# Nanobody designs against the Kaistia TfoX/Sxy family DNA transformation protein

Target, the TfoX/Sxy family DNA transformation protein from Kaistia: MSDRPIRLVPGIGPTTAGWLEAVDIRFESDLRRIGAVEAYWRLKHRDPDRVSLNALWCLYAVIEDIPMRAVDAESKSRLRAQLDSGNP

Starting nanobody, numbered sequentially along the chain: DVQLVESGGGLVQPGGSLRLSCAASGRTSSISRMGWFRQAPGKEREFVVAIGRGGRTYDAVSLEGRFTISRDNAKNTVYLQINSLRPEDTAVYYCASLEFFSLDRLLKPSGWDYWGQGTLVTVSS

Computed backbone of the complex, before any changes:
């Protein structure tokens, strides 16, 4: 009932919404089911030239229900470490 | 590393209420979600409720909304309010935390990084 289309989720702009839809992350629940890191890898795999770590920060902020400005250096460091340990 | 300490367990009557606490210490800035699991005698540890950094909550549908989680951000402490207690709620209640959220991780004990020692809740007539 309260499952929003991904393009309507606060913090997700049109470019990121398009990327998410292209990998079948169409609703807020789809994103929250898999989490920021897995979602980021799917975006990066599909569009490695355009998708940057800014997308990861955005997805993490949405998942944590915080503004993107609140994603501090420590959080970014932990996210980067998570990417390295799970590197495809 | 994160340390979690539960308190507030005890003996209660059916229909009563109880409030559990879980205080986090250590690297608390790494905590994405804090939550509660329970394990009844002879059963598997099961998800009860969780709360995120921004206050979003998650609860097991089977528990019919009788379990409410809240968070005191200043104290890195979460509370579990258990209402309308039933004998089947008798269990050891465990606090847990996880660093990187996904719903797939949230619903499974194996998806959580740190655990408390548990606090026993007994519901008897």
């Amino acid at each position: 009932m309260s499952d929003r289309p991904i393009r309507l989720v606060p913090g997700i702009g049109p470019t990121t919404a398009g990327w998410l839809e292209a990998v079948d992350i169409r609703f807020e629940s789809d994103l929250r089911r898999i989490g920021a890191v897995e979602a980021y890898w799917r975006l990066k795999h599909r569009d490695p030239d355009r998708v940057s770590l800014n997308a990861l920060w955005c997805l993490y902020a949405v998942i944590e229900d915080i503004p993107m400005r609140a994603v501090d250096a420590e959080s970014k460091s932990r996210l980067r470490a998570q990417l390295d340990s799970g590197n495809p | 590393d994160v340390q979690l300490v539960e308190s507030g367990g005890g003996l209660v009557q059916p229909g009563g209420s109880l409030r559990l606490s879980c205080a986090a210490s250590g690297r608390t800035s790494s905590i994405s979600r804090m939550g509660w699991f329970r394990q009844a005698p002879g059963k598997e540890r099961e998800f009860v409720v969780a709360i995120g950094r921004g206050g979003r909550t998650y609860d097991a549908v089977s528990l019919e909304g009788r379990f409410t989680i809240s968070r005191d951000n200043a104290k890195n402490t979460v509370y579990l309010q258990i209402n309308s207690l039933r004998p089947e709620d008798t269990a050891v209640y465990y606090c847990a935390s996880l660093e990187f959220f996904s719903l797939d991780r949230l619903l499974k004990p194996s998806g959580w990084d740190y655990w408390g020692q548990g606090t026993l809740v007994t519901v008897s007539s």

All structures and binding outcomes here were predicted by computation, and none was measured experimentally.

1. The first design carried F100R in CDR3, where the phenylalanine had rested against target R78, L79 and Q82. The substitution was predicted to be very harmful, and the starting design remained the incumbent. The variant could not be placed reliably on the target. Arginine probably gave up the ring's packing while bringing a positive charge close to target R78.

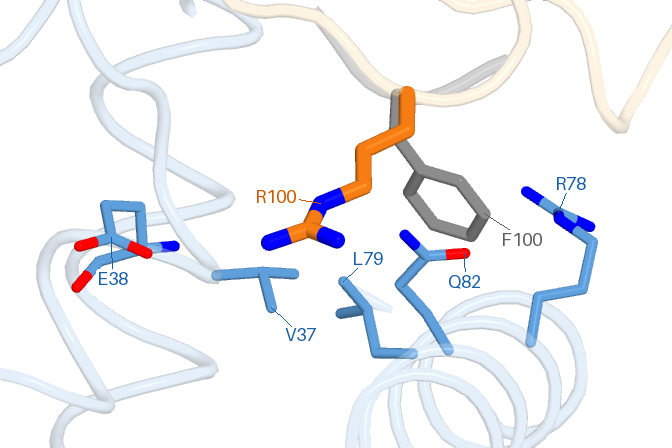
F100R laid onto the earlier pose near target R78, L79 and Q82, with the old side chain gray, the new one orange and target residues blue. In every panel, a dashed line is a polar contact in that particular model; the text follows the consensus of the predictions, so the two can differ.

2. Y58E replaced a CDR2 tyrosine that had no consistent contact with the target. Computed binding went up, and this design became the incumbent. E58 formed a salt bridge with target R32. The likely benefit was an opposite charge beside an arginine that had been sitting close to two positive binder residues, R33 and R56.

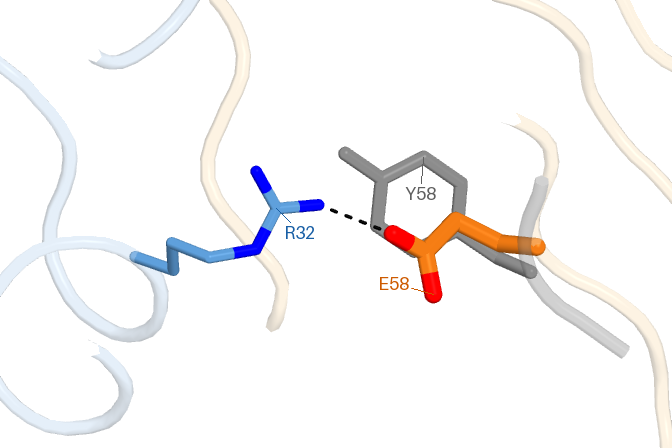
Y58E, shown with target R32.

3. G52N added a side chain at a CDR2 position that had made no lasting target contact. The modelled interface deteriorated sharply, and the substitution was dropped. N52 did form a hydrogen bond to target D65, so the contacts did not explain the loss. Glycine may have allowed a close fit or a backbone shape that asparagine could not match.

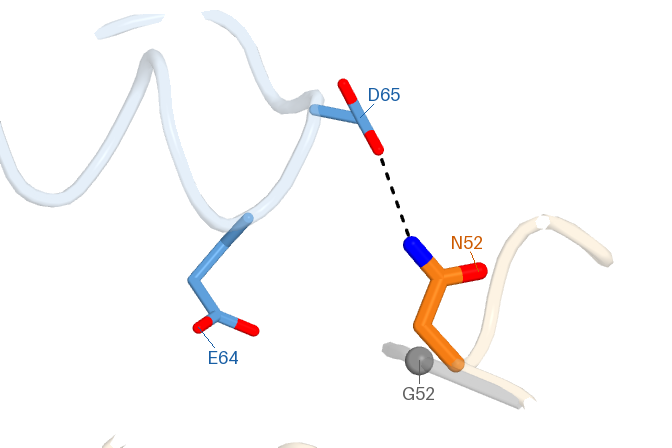
G52N beside target E64 and D65.

4. This design combined S29D, F101Y and R105M. In CDR1, S29 had hydrogen-bonded to target E74 and made a backbone hydrogen bond with target R78. In CDR3, F101 had lain against target R32 and I63, while R105 had no regular partner. The design was expected to be a much weaker binder than the incumbent and was set aside. No dependable pose emerged. Aspartate could have repelled target E74, or the tyrosine hydroxyl could have suited target I63 poorly, but no single substitution could be blamed.

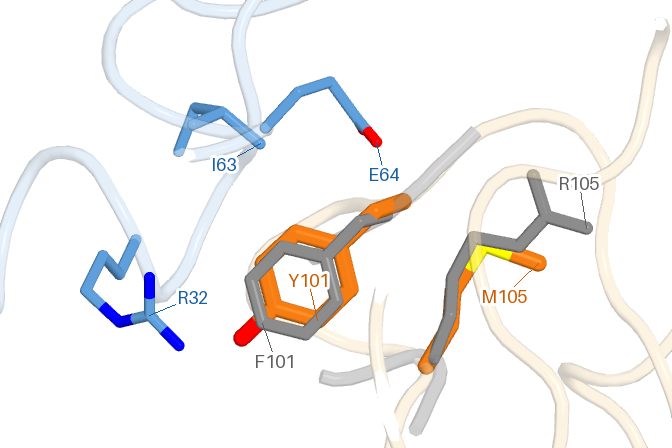
F101Y and R105M laid onto the earlier pose, with target R32, I63 and E64.

5. L103N altered a CDR3 leucine that had packed against target R32 and R33, its backbone hydrogen-bonded to that of R32. The change was predicted to diminish binding greatly, so the incumbent stayed. The variant's position on the target was uncertain. A small polar amide was probably a poor substitute for leucine against the hydrocarbon stems of these arginines.

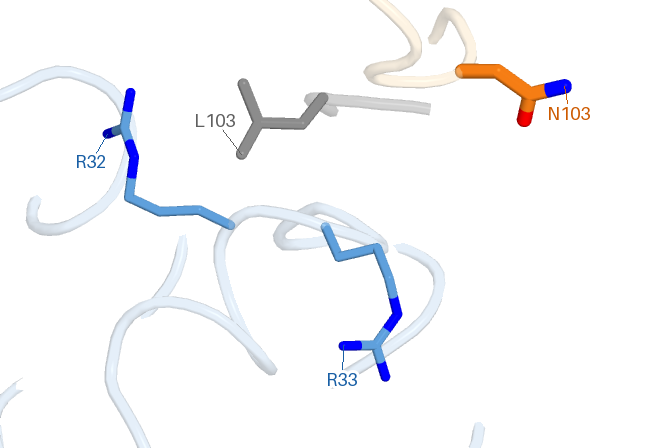
L103N superimposed on the earlier pose, next to target R32 and R33.

6. S29Y put an aromatic ring in place of the CDR1 serine that had hydrogen-bonded with target E74 and R78. Computed binding went down, and the serine was kept. The nanobody adopted a different pose, with Y29 against target V23, D24, R42 and H45 and hydrogen-bonded to D24. The shift suggested that tyrosine could not fill the serine's role at the original site.

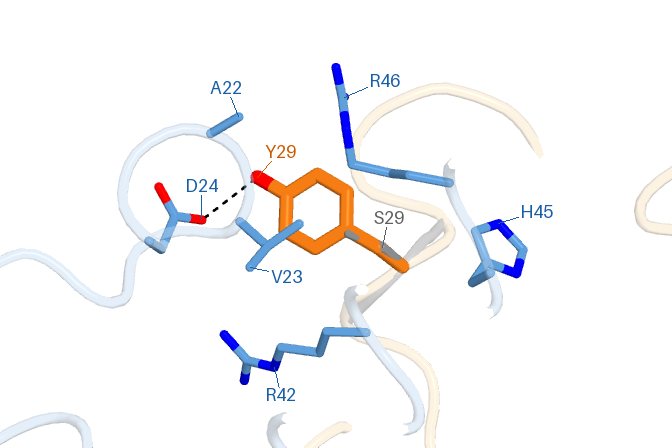
S29Y with the old binder laid onto the new pose, near target V23, D24, R42 and H45.

7. F100H exchanged the ring lying on target R78, L79 and Q82 for a smaller, more polar one. The substitution was predicted to be harmful and was not carried forward. H100 touched target Q82 and hydrogen-bonded to it, but no longer reached R78 or L79. The polar contact apparently did not repay the lost packing.

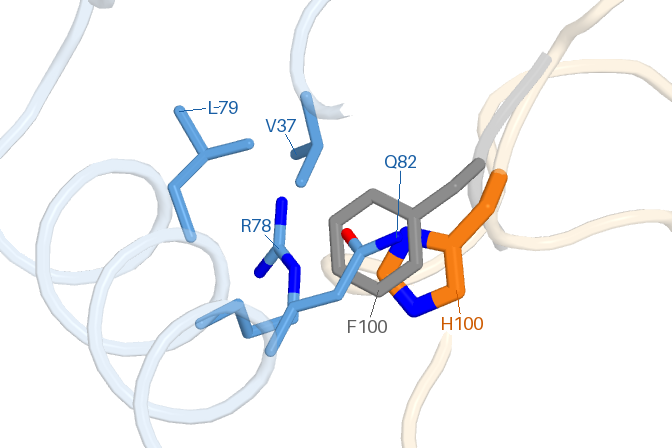
F100H among target V37, R78, L79 and Q82.

8. R27I, G54N and E58Q were made together. R27 in CDR1 had only grazed target R78. In CDR2, G54 had shared a backbone hydrogen bond with target E64, and E58 had paired with target R32. The modelled interface deteriorated severely, leaving the incumbent in place. I27 brushed target E74 and R78, N54 packed and hydrogen-bonded with target D65, and binder E99 gained packing on target R78. However, Q58 made no stable contact, and binder R56 lost its salt bridge to target E28 and its packing on target R32. Disruption of the CDR2 contacts was a plausible cause, though the substitutions were not separated.

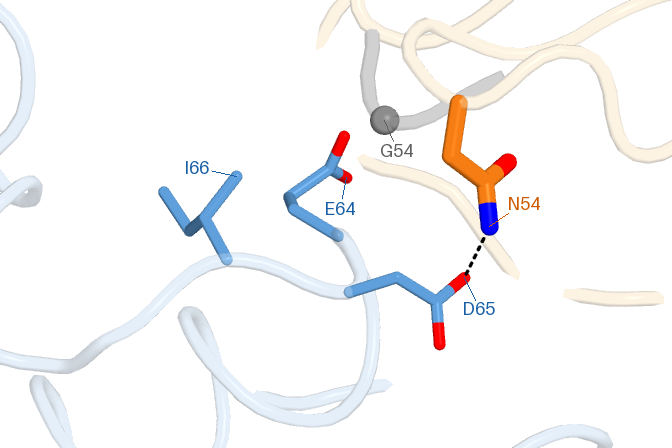
G54N, shown with target E64, D65 and I66.

9. R27Y changed the CDR1 arginine that had made only glancing contact with target R78. It was predicted to boost binding, and the new incumbent carried R27Y and Y58E. Y27 lay against target E74 and R78 and hydrogen-bonded to E74. Tyrosine probably suited this helix because it offered a neutral, flat face to the arginine and a hydrogen-bond donor to the glutamate.

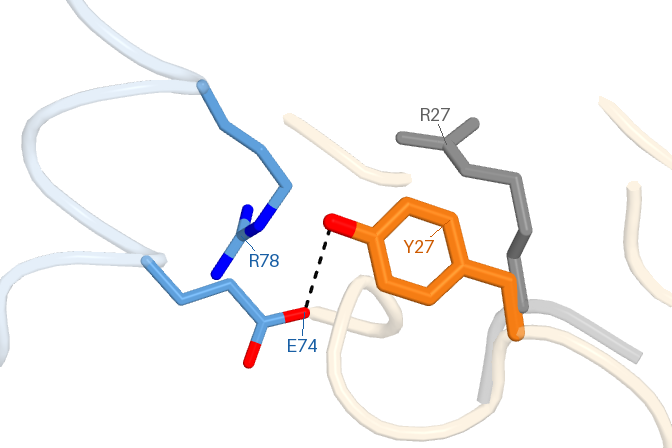
R27Y alongside target E74 and R78.

10. S30Y enlarged a CDR1 serine that had sat against target R78. Computed binding fell steeply, and the design was discarded. Y30 packed with target E74 and R78 and hydrogen-bonded to E74, but binder Y27 lost its packing on both, and binder R53 lost its salt bridge to target E64. The two tyrosines seemed to compete for the same patch.

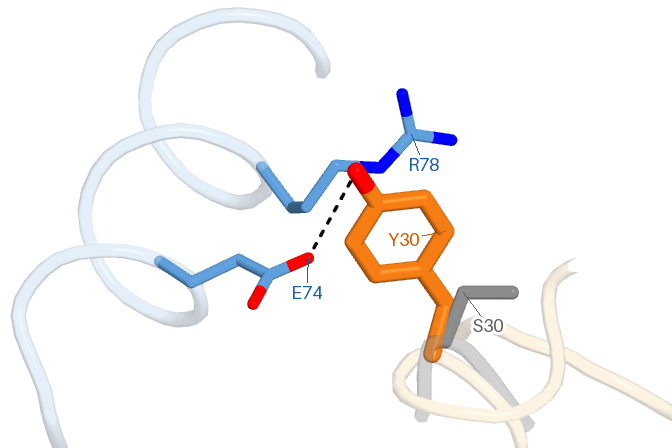
S30Y, shown with target E74 and R78.

11. This design combined R33A in CDR1 with D104E and L106A in CDR3. Binder R33 had made a salt bridge to target E64 and a hydrogen bond to the backbone of target I63, while lying near the like charge of target R32. D104 had met target R33 through packing and a backbone hydrogen bond, and L106 had no persistent contact. The modelled interface improved, and all three substitutions entered the incumbent. E104 kept the aspartate's contacts and added a salt bridge to target R33, while neither alanine engaged the target steadily. Binder F100 gained packing on target Y60, and binder L103 lost its packing on target R32. The longer acid's reach and reduced repulsion near target R32 could both have helped, but neither was tested alone.

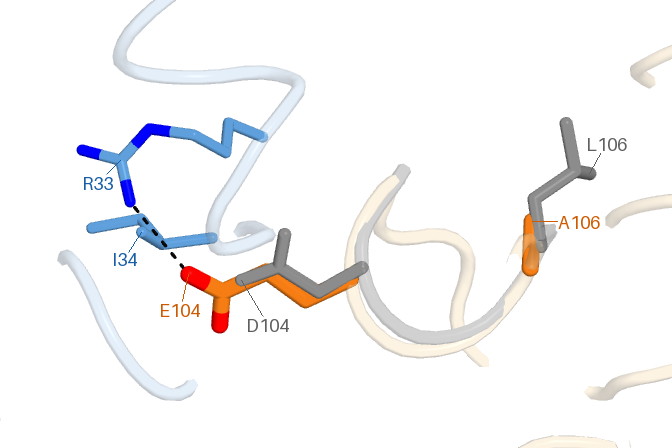
D104E and L106A, with target R33 and I34.

12. S32T added a methyl group to the CDR1 serine that had hydrogen-bonded to target E64. The design was expected to be a far weaker binder, and the incumbent stood. T32 pressed against target Y60 and E64 without that bond. Packing was also lost between binder F100 and target Y60, and between binder F101 and target R32. The branched side chain probably crowded a tight site.

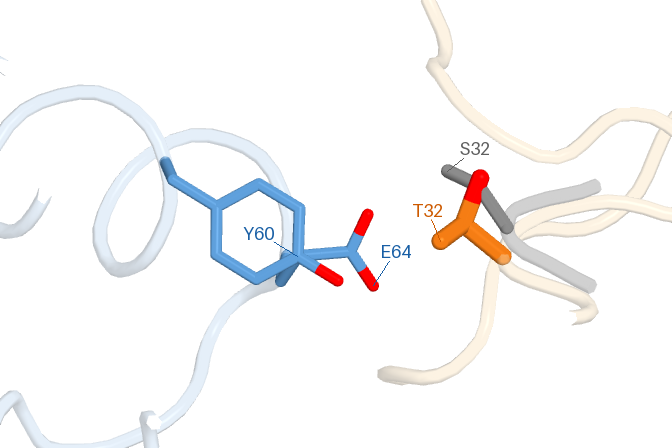
S32T next to target Y60 and E64.

13. R56D reversed the charge of a CDR2 arginine that had formed a salt bridge with target E28 and leaned on target R32, despite the nearby positive charges of target R4 and R32. The substitution was predicted to be highly harmful and was rejected. The variant had no well-defined binding pose. Aspartate probably lacked the length for the packing and opposed the charge of target E28, outweighing any attraction to the arginines.

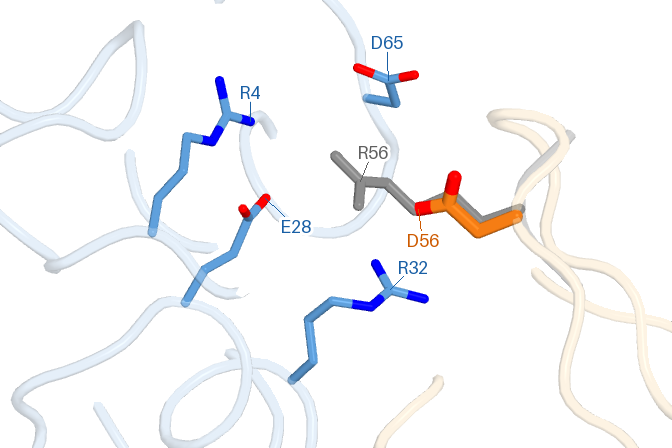
R56D laid onto the earlier pose, among target R4, E28, R32 and D65.

14. F100L removed the aromatic ring that by then contacted target Y60, R78, L79 and Q82. It was predicted to diminish binding, so phenylalanine stayed. L100 touched target V37, Y60 and Q82, and binder E99 lost both its packing and its salt bridge with target R78. Binder Y27 gained a hydrogen bond to target R78, and binder E104 gained contact with target I34. Hydrophobicity alone appeared insufficient, since leucine, like histidine, missed target R78 and L79.

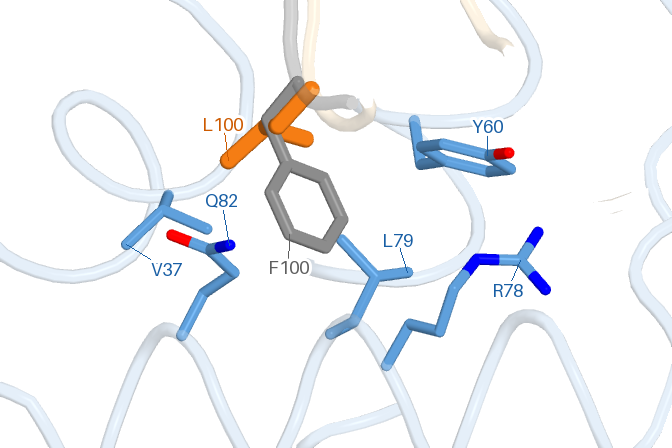
F100L among target V37, Y60, R78, L79 and Q82.

15. S32D placed an acid at the CDR1 position that had hydrogen-bonded to target E64. Computed binding dropped far below that of the incumbent, which was retained. No trustworthy pose was found. Aspartate was probably repelled by target E64 and, like threonine, may have been too large for the site.

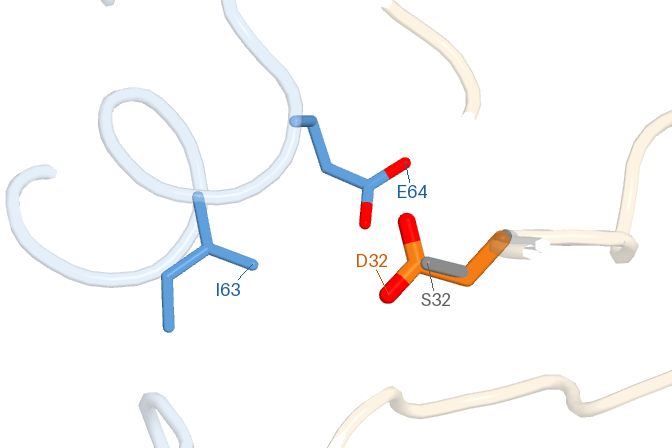
S32D superimposed on the earlier pose, near target I63 and E64.

16. R53N replaced a CDR2 arginine that had made a salt bridge to target E64 while lying close to the positive charge of target R78. The substitution was predicted to be harmless but offered no clear gain, and the incumbent was unchanged. N53 hydrogen-bonded to target E64, and binder F101 lost contact with target R32. Relief from repulsion may have roughly balanced these losses of charge pairing and packing.

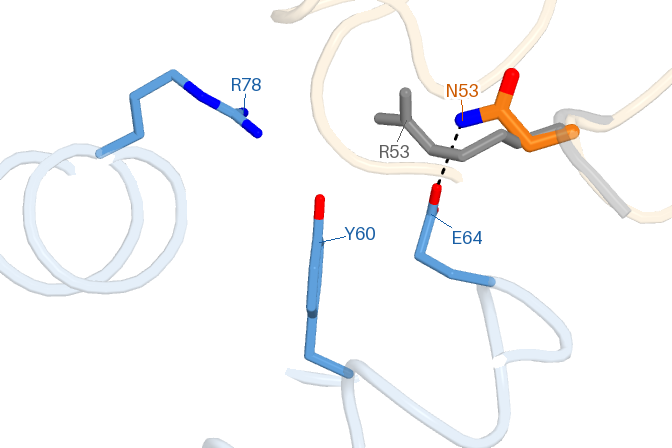
R53N, shown with target Y60, E64 and R78.

17. S29G removed the side chain of the CDR1 serine that had hydrogen-bonded to target E74. The modelled interface deteriorated greatly, and the design was not kept. G29 merely skimmed target R78, and binder E99 stopped packing against that arginine. The missing hydrogen bond and a more flexible loop were likely causes.

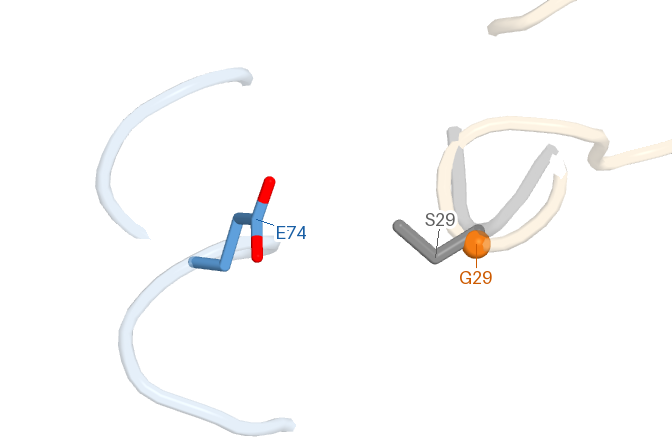
S29G beside target E74.

18. L103F enlarged the CDR3 leucine that had rested on target R33 and shared backbone hydrogen bonds with target R32 and R33. The design was expected to be a much weaker binder, and leucine was retained. F103 made the same contacts, which left the result unexplained. Together with L103N, it suggested that both size and nonpolar character mattered here.

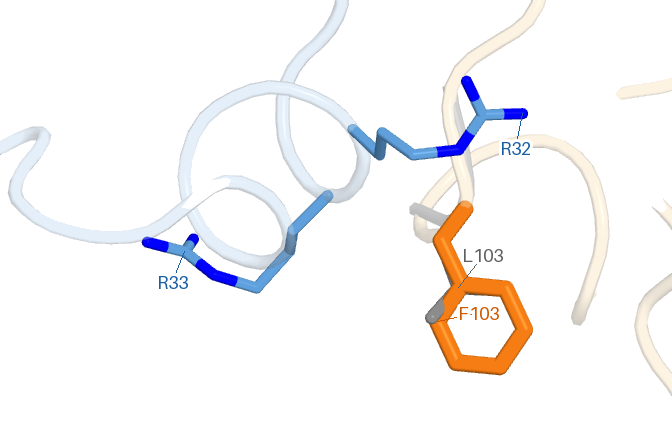
L103F next to target R32 and R33.

19. D113S removed a negative charge from a CDR3 position with no sustained target contact. Computed binding stayed about level, and the incumbent remained. S113 likewise found no steady partner, although binder F101 lost its packing on target R32. The position probably lay too far from the interface to matter much.

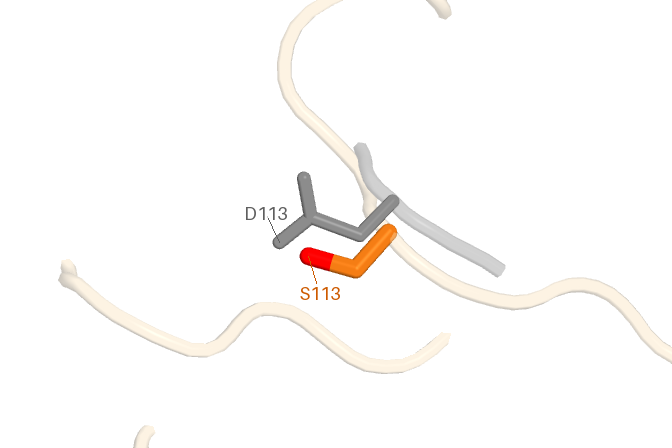
D113S, with no target residue near enough to be drawn.

The best design overall was design 11, which carried R27Y, R33A, Y58E, D104E and L106A. It was predicted to bind far better than the starting nanobody, and its interface was modelled with confidence.

Final sequence: DVQLVESGGGLVQPGGSLRLSCAASGYTSSISAMGWFRQAPGKEREFVVAIGRGGRTEDAVSLEGRFTISRDNAKNTVYLQINSLRPEDTAVYYCASLEFFSLERALKPSGWDYWGQGTLVTVSS

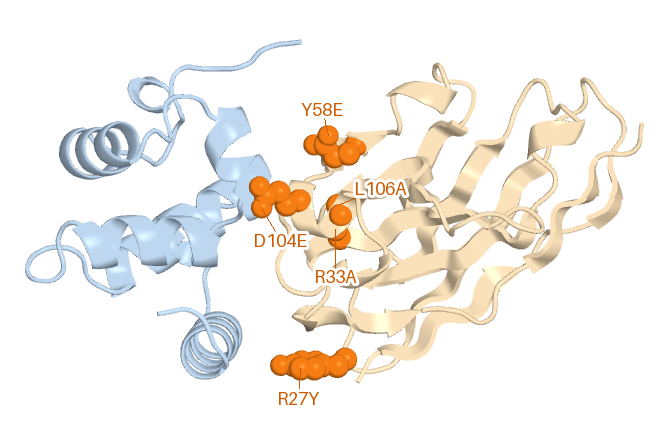
The whole final complex, with the target pale blue, the binder pale orange and the side chains that differ from the start as orange spheres.

Along the target helix bearing E74, R78, L79 and Q82, the predictions favored two aromatic binder residues. Tyrosine at 27 covered target E74 and R78. Phenylalanine at 100 spanned target Y60, R78, L79 and Q82, and neither arginine, histidine nor leucine matched it. Beside it, binder E99 paired with target R78. Serine was preferred at binder positions 29, 30 and 32, with S29 and S32 hydrogen-bonding to target E74 and E64, respectively.

Around target R32 and R33, the predictions favored CDR3 backbone hydrogen bonds supported by packing from F101, S102 and L103, with leucine preferred over both alternatives at 103. Glutamate at binder 104 and alanines at 33 and 106 were favored as a set. In CDR2, the preferred residues were glycine at 52, an arginine at 56 reaching target E28, and glutamate at 58, although its salt bridge to target R32 was not among the final contacts. Binder positions 53 and 113 tolerated asparagine and serine, respectively.

The predictions argued against adding bulk at the CDR1 serines or G52, removing the side chain of S29, and placing like charges beside target E28, E64 or R78. A new hydrogen bond was not enough to raise computed binding, particularly when it came at the cost of existing packing or salt bridges.